# Tuning a minibinder against RPABC3

The target is RPABC3, a subunit of eukaryotic DNA-directed RNA polymerases I, II and III.

Target sequence: MGDTLLFEDIFTISQLDPDGKKFDKVSRIVAHSEQFDMDVLLDVNIDIYPLHKGEKFTLALASTLSLDGTMDDGTFDQSNRKSLADKYEYVMYGKVYKYADTESKGPPKVETYVSFGGLLMCLKGDPNNLNSLVLDQRVYLLMRKVG

Starting binder sequence: GLIIFVAMVMAMKGGTVQLAVRIPDGKVDILFMPDPVNINDEDAEEELREEKEEVRELILEYGALAPDDKEVVEEALEDLEELYNIALEEIRRR

Co-folded model of the target and the binder:
Amino acid sequence: MGDTLLFEDIFTISQLDPDGKKFDKVSRIVAHSEQFDMDVLLDVNIDIYPLHKGEKFTLALASTLSLDGTMDDGTFDQSNRKSLADKYEYVMYGKVYKYADTESKGPPKVETYVSFGGLLMCLKGDPNNLNSLVLDQRVYLLMRKVG
Amino acid sequence: GLIIFVAMVMAMKGGTVQLAVRIPDGKVDILFMPDPVNINDEDAEEELREEKEEVRELILEYGALAPDDKEVVEEALEDLEELYNIALEEIRRR
């Protein structure tokens, strides 16, 4: 069974717009991983996907929305094709643009920065959890709320 | 120089998709986010195409103000077309 996900974790939102809002339709969320001690800072289009402090969500990163690896040569019927997006509620497409080590006294952490058309994400955590993400990689961000 | 970001956002549960553009200008960021397209509308594909053209016109408008940055404009238009096609495929799958 192939794993199409580059990253998946559950986060709890601790803050909305800690530095105020620049755009009415965008909120910056600060969230912390329930399982892997990860931190995320993420810009979200809250006009179409409202989020609130205390909510939990799954955040996933993937290199493709294809679930079966079918080659797209224009000969396949695309109606009824299953998509990874069907498993989630909110999708953006972006590019990894920065990867930085943090200099700290404790265990090393890395920060991975992704831009989804200028909506930014910073994932911070253990390098072993983020090593599938490389500079200039195109990625889909996928979110769903955890009920 | 000129920097242009093109974005696609989909809210799968609510059945909406949006194409957007951000043009960072060192003093004032410009963010254009048109009304989201409801994928359940009978004319959703035409609405998405109209949204793409609105974004394209904005890219060209700012590109005209920075003629030395033709490559940036061309890349943004290619990104817009790629994102439009991704959004279009998701509309057609539903």

Every structure and binding outcome described here comes from computer prediction, not from measurement.

## The first strand and second helix

The first mutant changes M to L at position 8, in the binder's first strand. Following this substitution, the target is predicted to be bound better than by the starting design. Both methionine and leucine only graze target V91, M92 and Y93. Nearby, binder Q18 takes over from binder A11 in packing against target I48. These small shifts do not clearly explain the gain, but L8 becomes part of the running best.

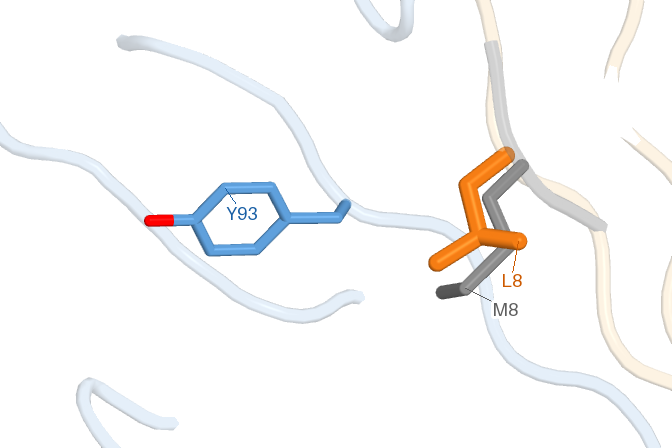
M to L at position 8 beside target Y93, with the old side chain in gray, the new one in orange and the target in blue. Here and below, any dashes link polar atoms that lie close in one sampled model; only those that persist from model to model count as bonds in the text.

When R to S at position 93 is applied, in the second helix, predicted binding weakens sharply. The arginine rests against target S83 and forms a salt bridge with target D86. With serine, the binder cannot be placed reliably on the target, plausibly because a short, neutral side chain has neither the reach nor the charge for that pairing.

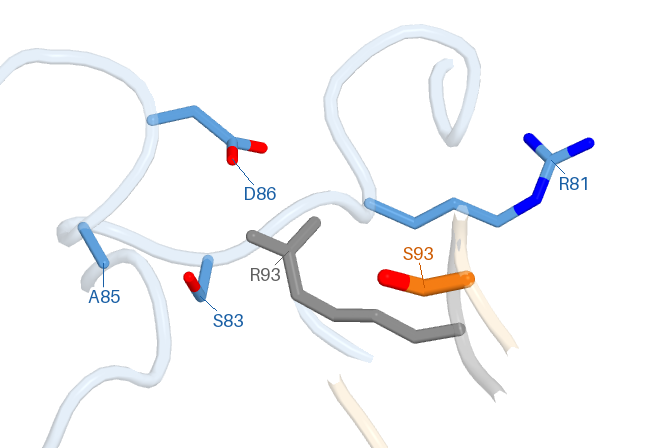
R to S at position 93, with target R81, S83, A85 and D86.

The binder with I to V at position 86, on the same helix, is predicted to grip the target less tightly than the running best. Isoleucine packs against target Y93, whereas valine, one carbon smaller, only brushes target Y140. Binder R22 also loses its packing with target F23. This aromatic patch seems to need the larger side chain's reach, so I86 stays.

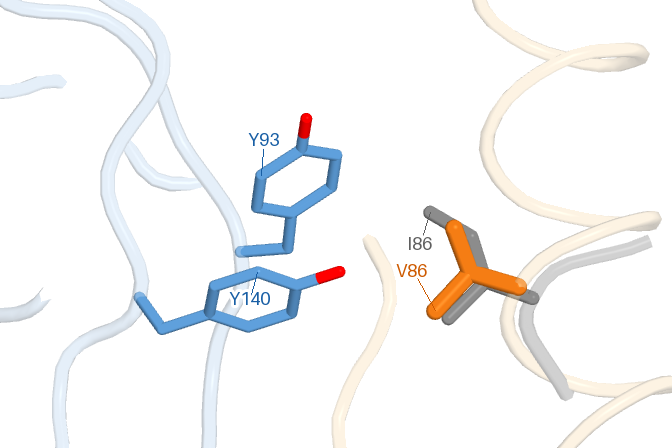
I to V at position 86, with target Y93 and Y140.

## Across the strands and their loops

One would expect the mutant with R to W at position 22, in the second strand, to bind far more weakly than the running best. Although it lies near the positive charge of target K22, the arginine packs against target F23 and G118 and hydrogen bonds to the G118 backbone. Tryptophan yields no trustworthy bound arrangement. Its rigid rings are probably a poor replacement for a flexible chain with a polar tip.

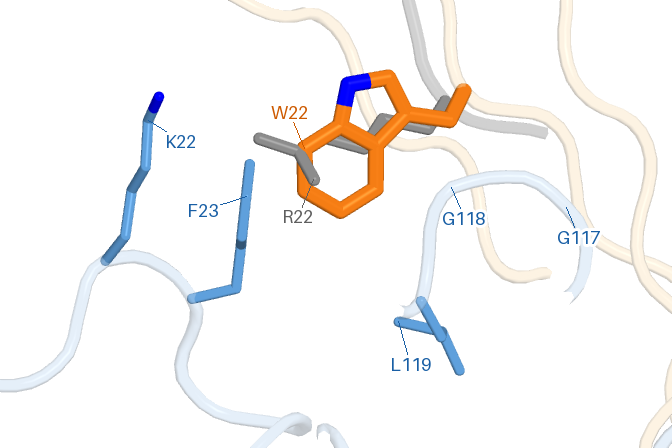
R to W at position 22, with target K22, F23, G117, G118 and L119.

Should A to N at position 11 be made, recognition of the target is predicted to improve. This first-strand alanine makes only glancing contact with target I48 and E89, while asparagine's amide forms a hydrogen bond to the I48 backbone. The new bond likely outweighs the loss of packing between binder Q18 and that same target residue. N11 joins L8 in the running best.

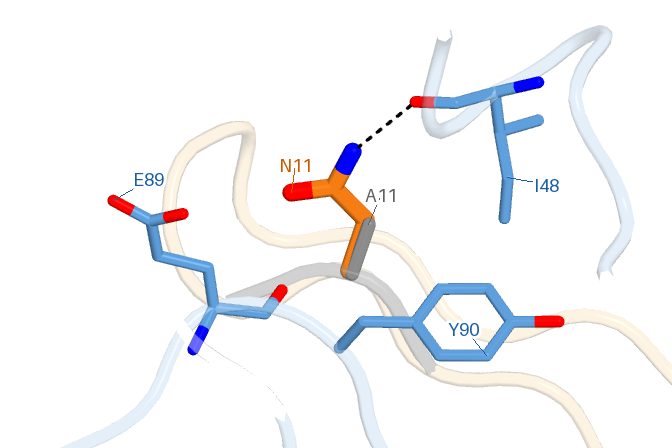
A to N at position 11, with target I48, E89 and Y90.

Following M to V at position 12, in the loop after the first strand, the target is expected to be bound far worse than by the running best. Methionine nestles among target A85, Y88, E89 and V91. Valine keeps the backbone hydrogen bond with target E89 but no longer reaches Y88 or V91, and binder R22 slips off target F23. A short, branched side chain appears unable to fill this pocket.

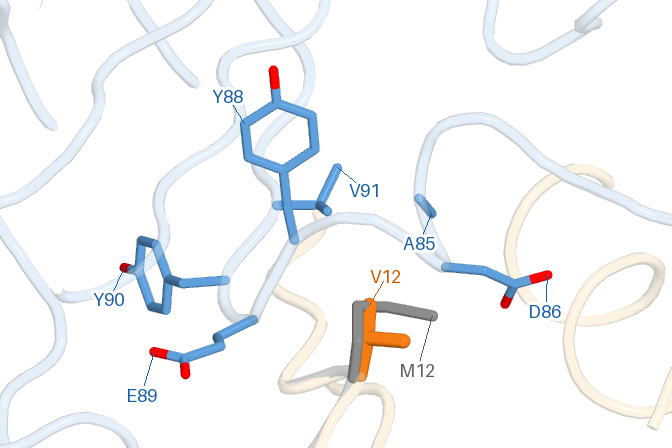
M to V at position 12, with target residues including A85, Y88, E89 and V91.

When A to G at position 7 is applied, in the first strand, the modelled hold on the target strengthens greatly. Alanine's methyl group sits against target G117, while glycine only skims target Y93, F116 and G117. The gains appear elsewhere: binder L8 forms a backbone hydrogen bond with target Y93, binder F5 packs against target S115, and binder K13 meets target E89.

Removing the methyl probably lets the strand settle closer to the target's own strand. That seems to more than repay the contacts lost between binder V9 and target I48, and between binder M33 and target K25. G7 is carried forward.

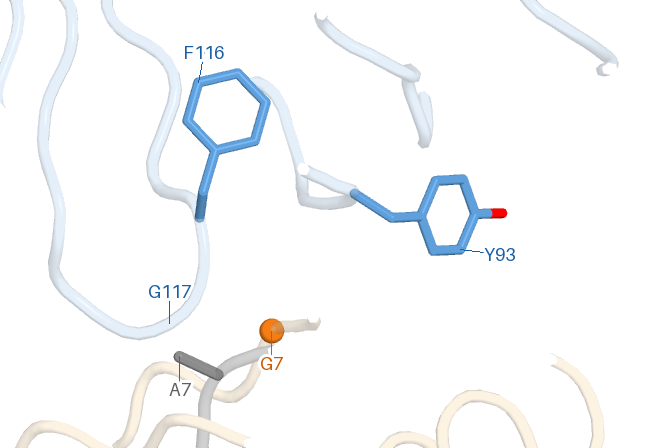
A to G at position 7, with target Y93, F116 and G117.

The binder with D to A at position 29, in the third strand, is computed to grip the target far less tightly. Aspartate lies against target K22 and forms a salt bridge with it, whereas alanine makes no lasting contact. Binder N11 gains packing against target I48, but that apparently cannot replace the charge pair. D29 stays.

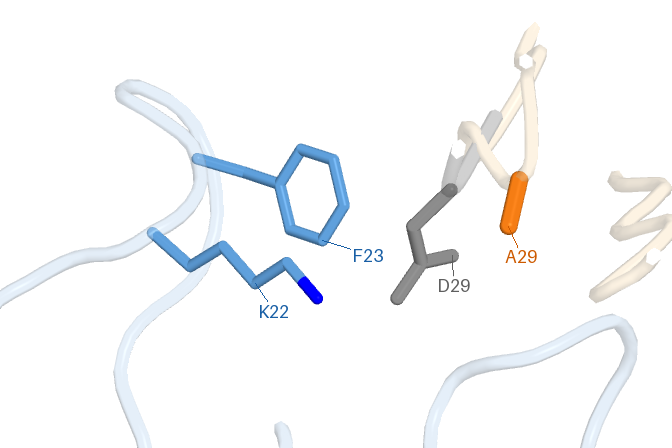
D to A at position 29, with target K22 and F23.

One would expect the mutant with D to E at position 35, in the loop after the third strand, to bind about as tightly as the running best. Aspartate hardly reaches target K25, and the longer glutamate forms a salt bridge with it. Pinning two flexible side chains may cost about as much as the bridge returns. The substitution is not kept.

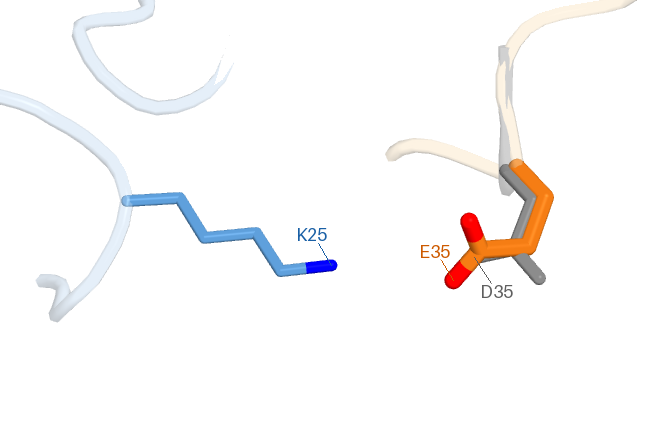
D to E at position 35, with target K25.

## Along the second helix

Should R to K at position 92 be made, predicted recognition of the target continues essentially unaltered. Arginine only grazes target S79, and lysine finds no steady partner, although neighboring binder R93 gains packing against target R81. Position 92 seems peripheral enough to accept either positive residue, and the running best keeps arginine.

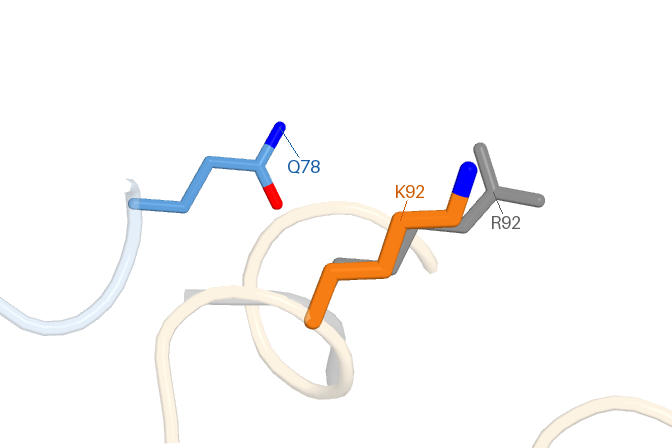
R to K at position 92, with target Q78.

Following L to S at position 83, the target is predicted to be bound better than by the running best. Leucine packs against target Y93, which serine scarcely touches. Meanwhile, binder I86 gains packing against target Y140, and binder E75 comes near the like-charged target D136. The smaller residue may let the helix seat itself differently, though the contacts explain the gain only in part. Serine is carried forward alongside G7, L8 and N11.

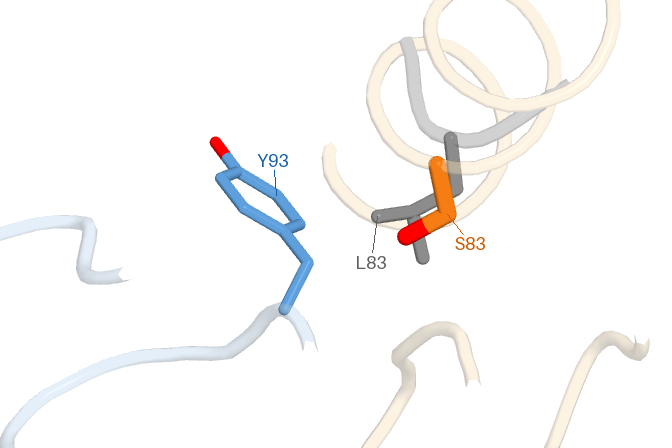
L to S at position 83, with target Y93.

When E to F at position 90 is applied, modelled binding stays about the same. Glutamate sits near the negative charge of target D86. Phenylalanine removes that repulsion and packs against target L65 and A85. However, binder E82 trades its hydrogen bond to target Y93 for simple packing, and binder R93 loses a backbone hydrogen bond with target N80. Gains and losses may cancel, and E90 stays.

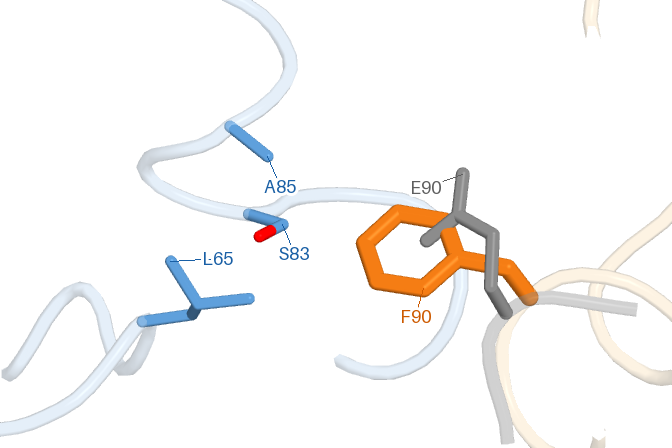
E to F at position 90, with target L65, S83 and A85.

The binder with E to R at position 89 is predicted to grip the target about as tightly as the running best. Glutamate only brushes target R81, while arginine forms a salt bridge with target D72 and lies against target F76. Binder E82 also gains packing against target Y93. It is unclear why these added contacts bring no benefit, and the substitution is not adopted.

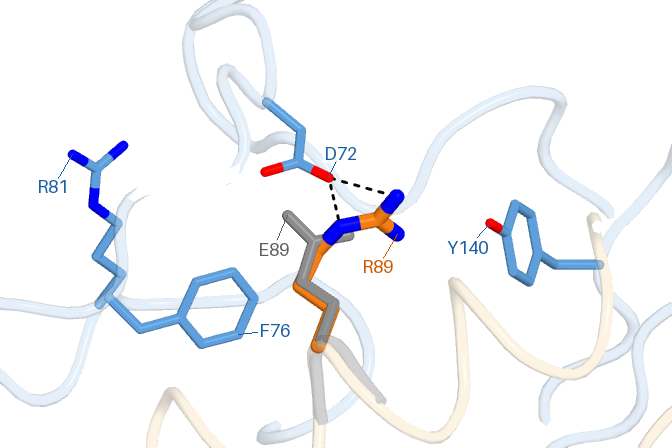
E to R at binder position 89, with target D72, F76, R81 and Y140.

## Where the first strand pairs with the target

One would expect the mutant with G to E at position 7 to bind far more weakly than the running best. Where glycine made only light contact, glutamate packs against target G117 and hydrogen bonds to the target's G118 backbone. Binder V9 and Q18 also pick up target I48. But binder F5 loses its packing against target Y97, S115 and L120, suggesting that the added side chain levers this end of the strand away.

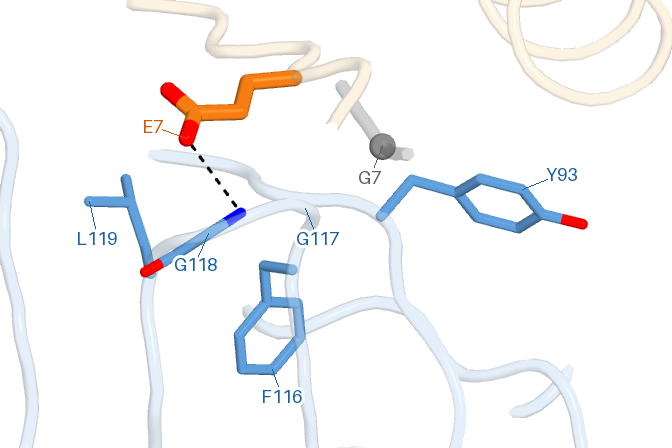
G to E at position 7, with target Y93, F116, G117, G118 and L119.

Should G to I at position 7 be made, recognition of the target is predicted to deteriorate severely. Isoleucine packs against target G117 and L119, binder V9 and Q18 again meet target I48, and binder M33 regains its backbone hydrogen bond to target K25. Yet binder F5 loses the same partners as it does with glutamate. Since a charged and a hydrophobic residue fare alike, bulk is the likely problem. G7 stays.

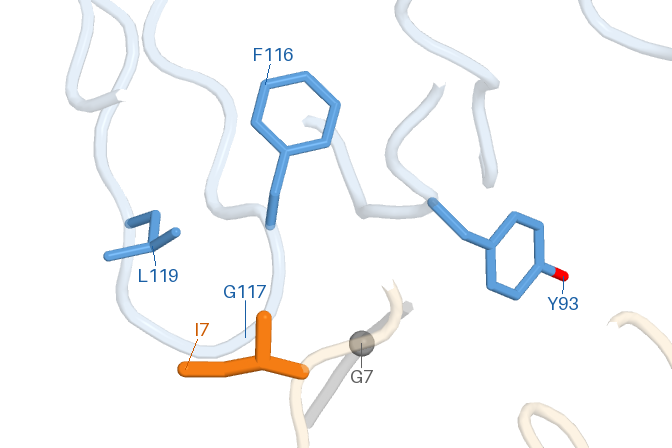
G to I at position 7, with target Y93, F116, G117 and L119.

Following L to M at position 8, which restores the starting residue, the target is expected to be bound about as well as by the running best. Both residues make the backbone hydrogen bond with target Y93. Methionine adds packing against that tyrosine, while binder R93 loses its backbone bond with target N80. Leucine is retained, but its earlier advantage seems to depend on the surrounding sequence.

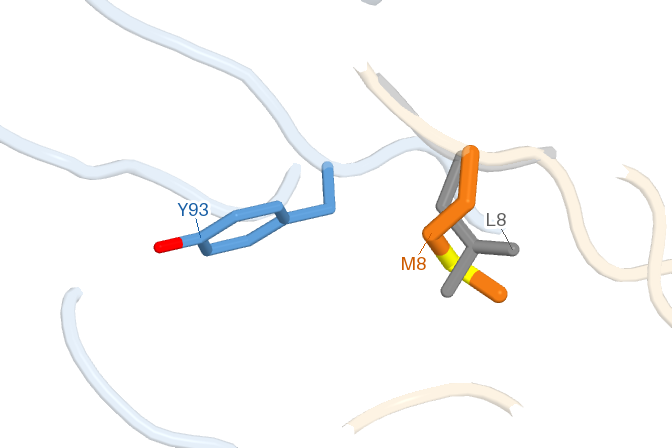
L to M at position 8, with target Y93.

## The whole interface

The best design overall carries A to G at position 7, M to L at position 8, A to N at position 11 and L to S at position 83. It is predicted to bind far better than the starting design, and its interface is modelled with confidence.

Final binder sequence: GLIIFVGLVMNMKGGTVQLAVRIPDGKVDILFMPDPVNINDEDAEEELREEKEEVRELILEYGALAPDDKEVVEEALEDLEESYNIALEEIRRR

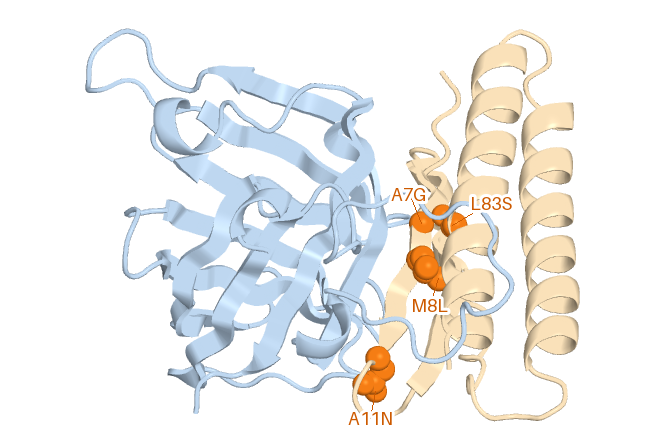
The final complex, with the target in pale blue, the binder in pale orange and the side chains that differ from the start as orange spheres.

The predictions favor a first strand that lies close to the target, with binder L8, M10 and the adjoining M12 pairing backbone to backbone with target Y93, V91 and E89. Glycine does best among the residues tried at position 7, apparently leaving binder F5 free to pack against target Y97, S115 and L120. Position 8 accepts leucine or methionine in this setting. Position 11 favors asparagine, which bonds to the target backbone, and position 12 favors the long hydrophobic side chain of methionine.

On the neighboring strands, the predictions favor arginine at position 22, against target F23 and G118, and a negative charge at position 29, facing target K22. On the second helix, they favor small serine over leucine at 83, isoleucine at 86 against target Y93 and Y140, and arginine at 93 paired with target D86. Binder E75, D79 and E82 add salt bridges to the patch formed by target K95 and R138, though no mutant tests them directly.

The changes to avoid, by these predictions, are adding bulk at binder position 7, shortening the side chains at 12 or 86, putting tryptophan at 22, and swapping the charged residues at 29 or 93 for small neutral ones. Extra contacts at binder positions 35, 89 and 90 bring no clear predicted gain, so each new contact is best judged together with what happens across the rest of the interface.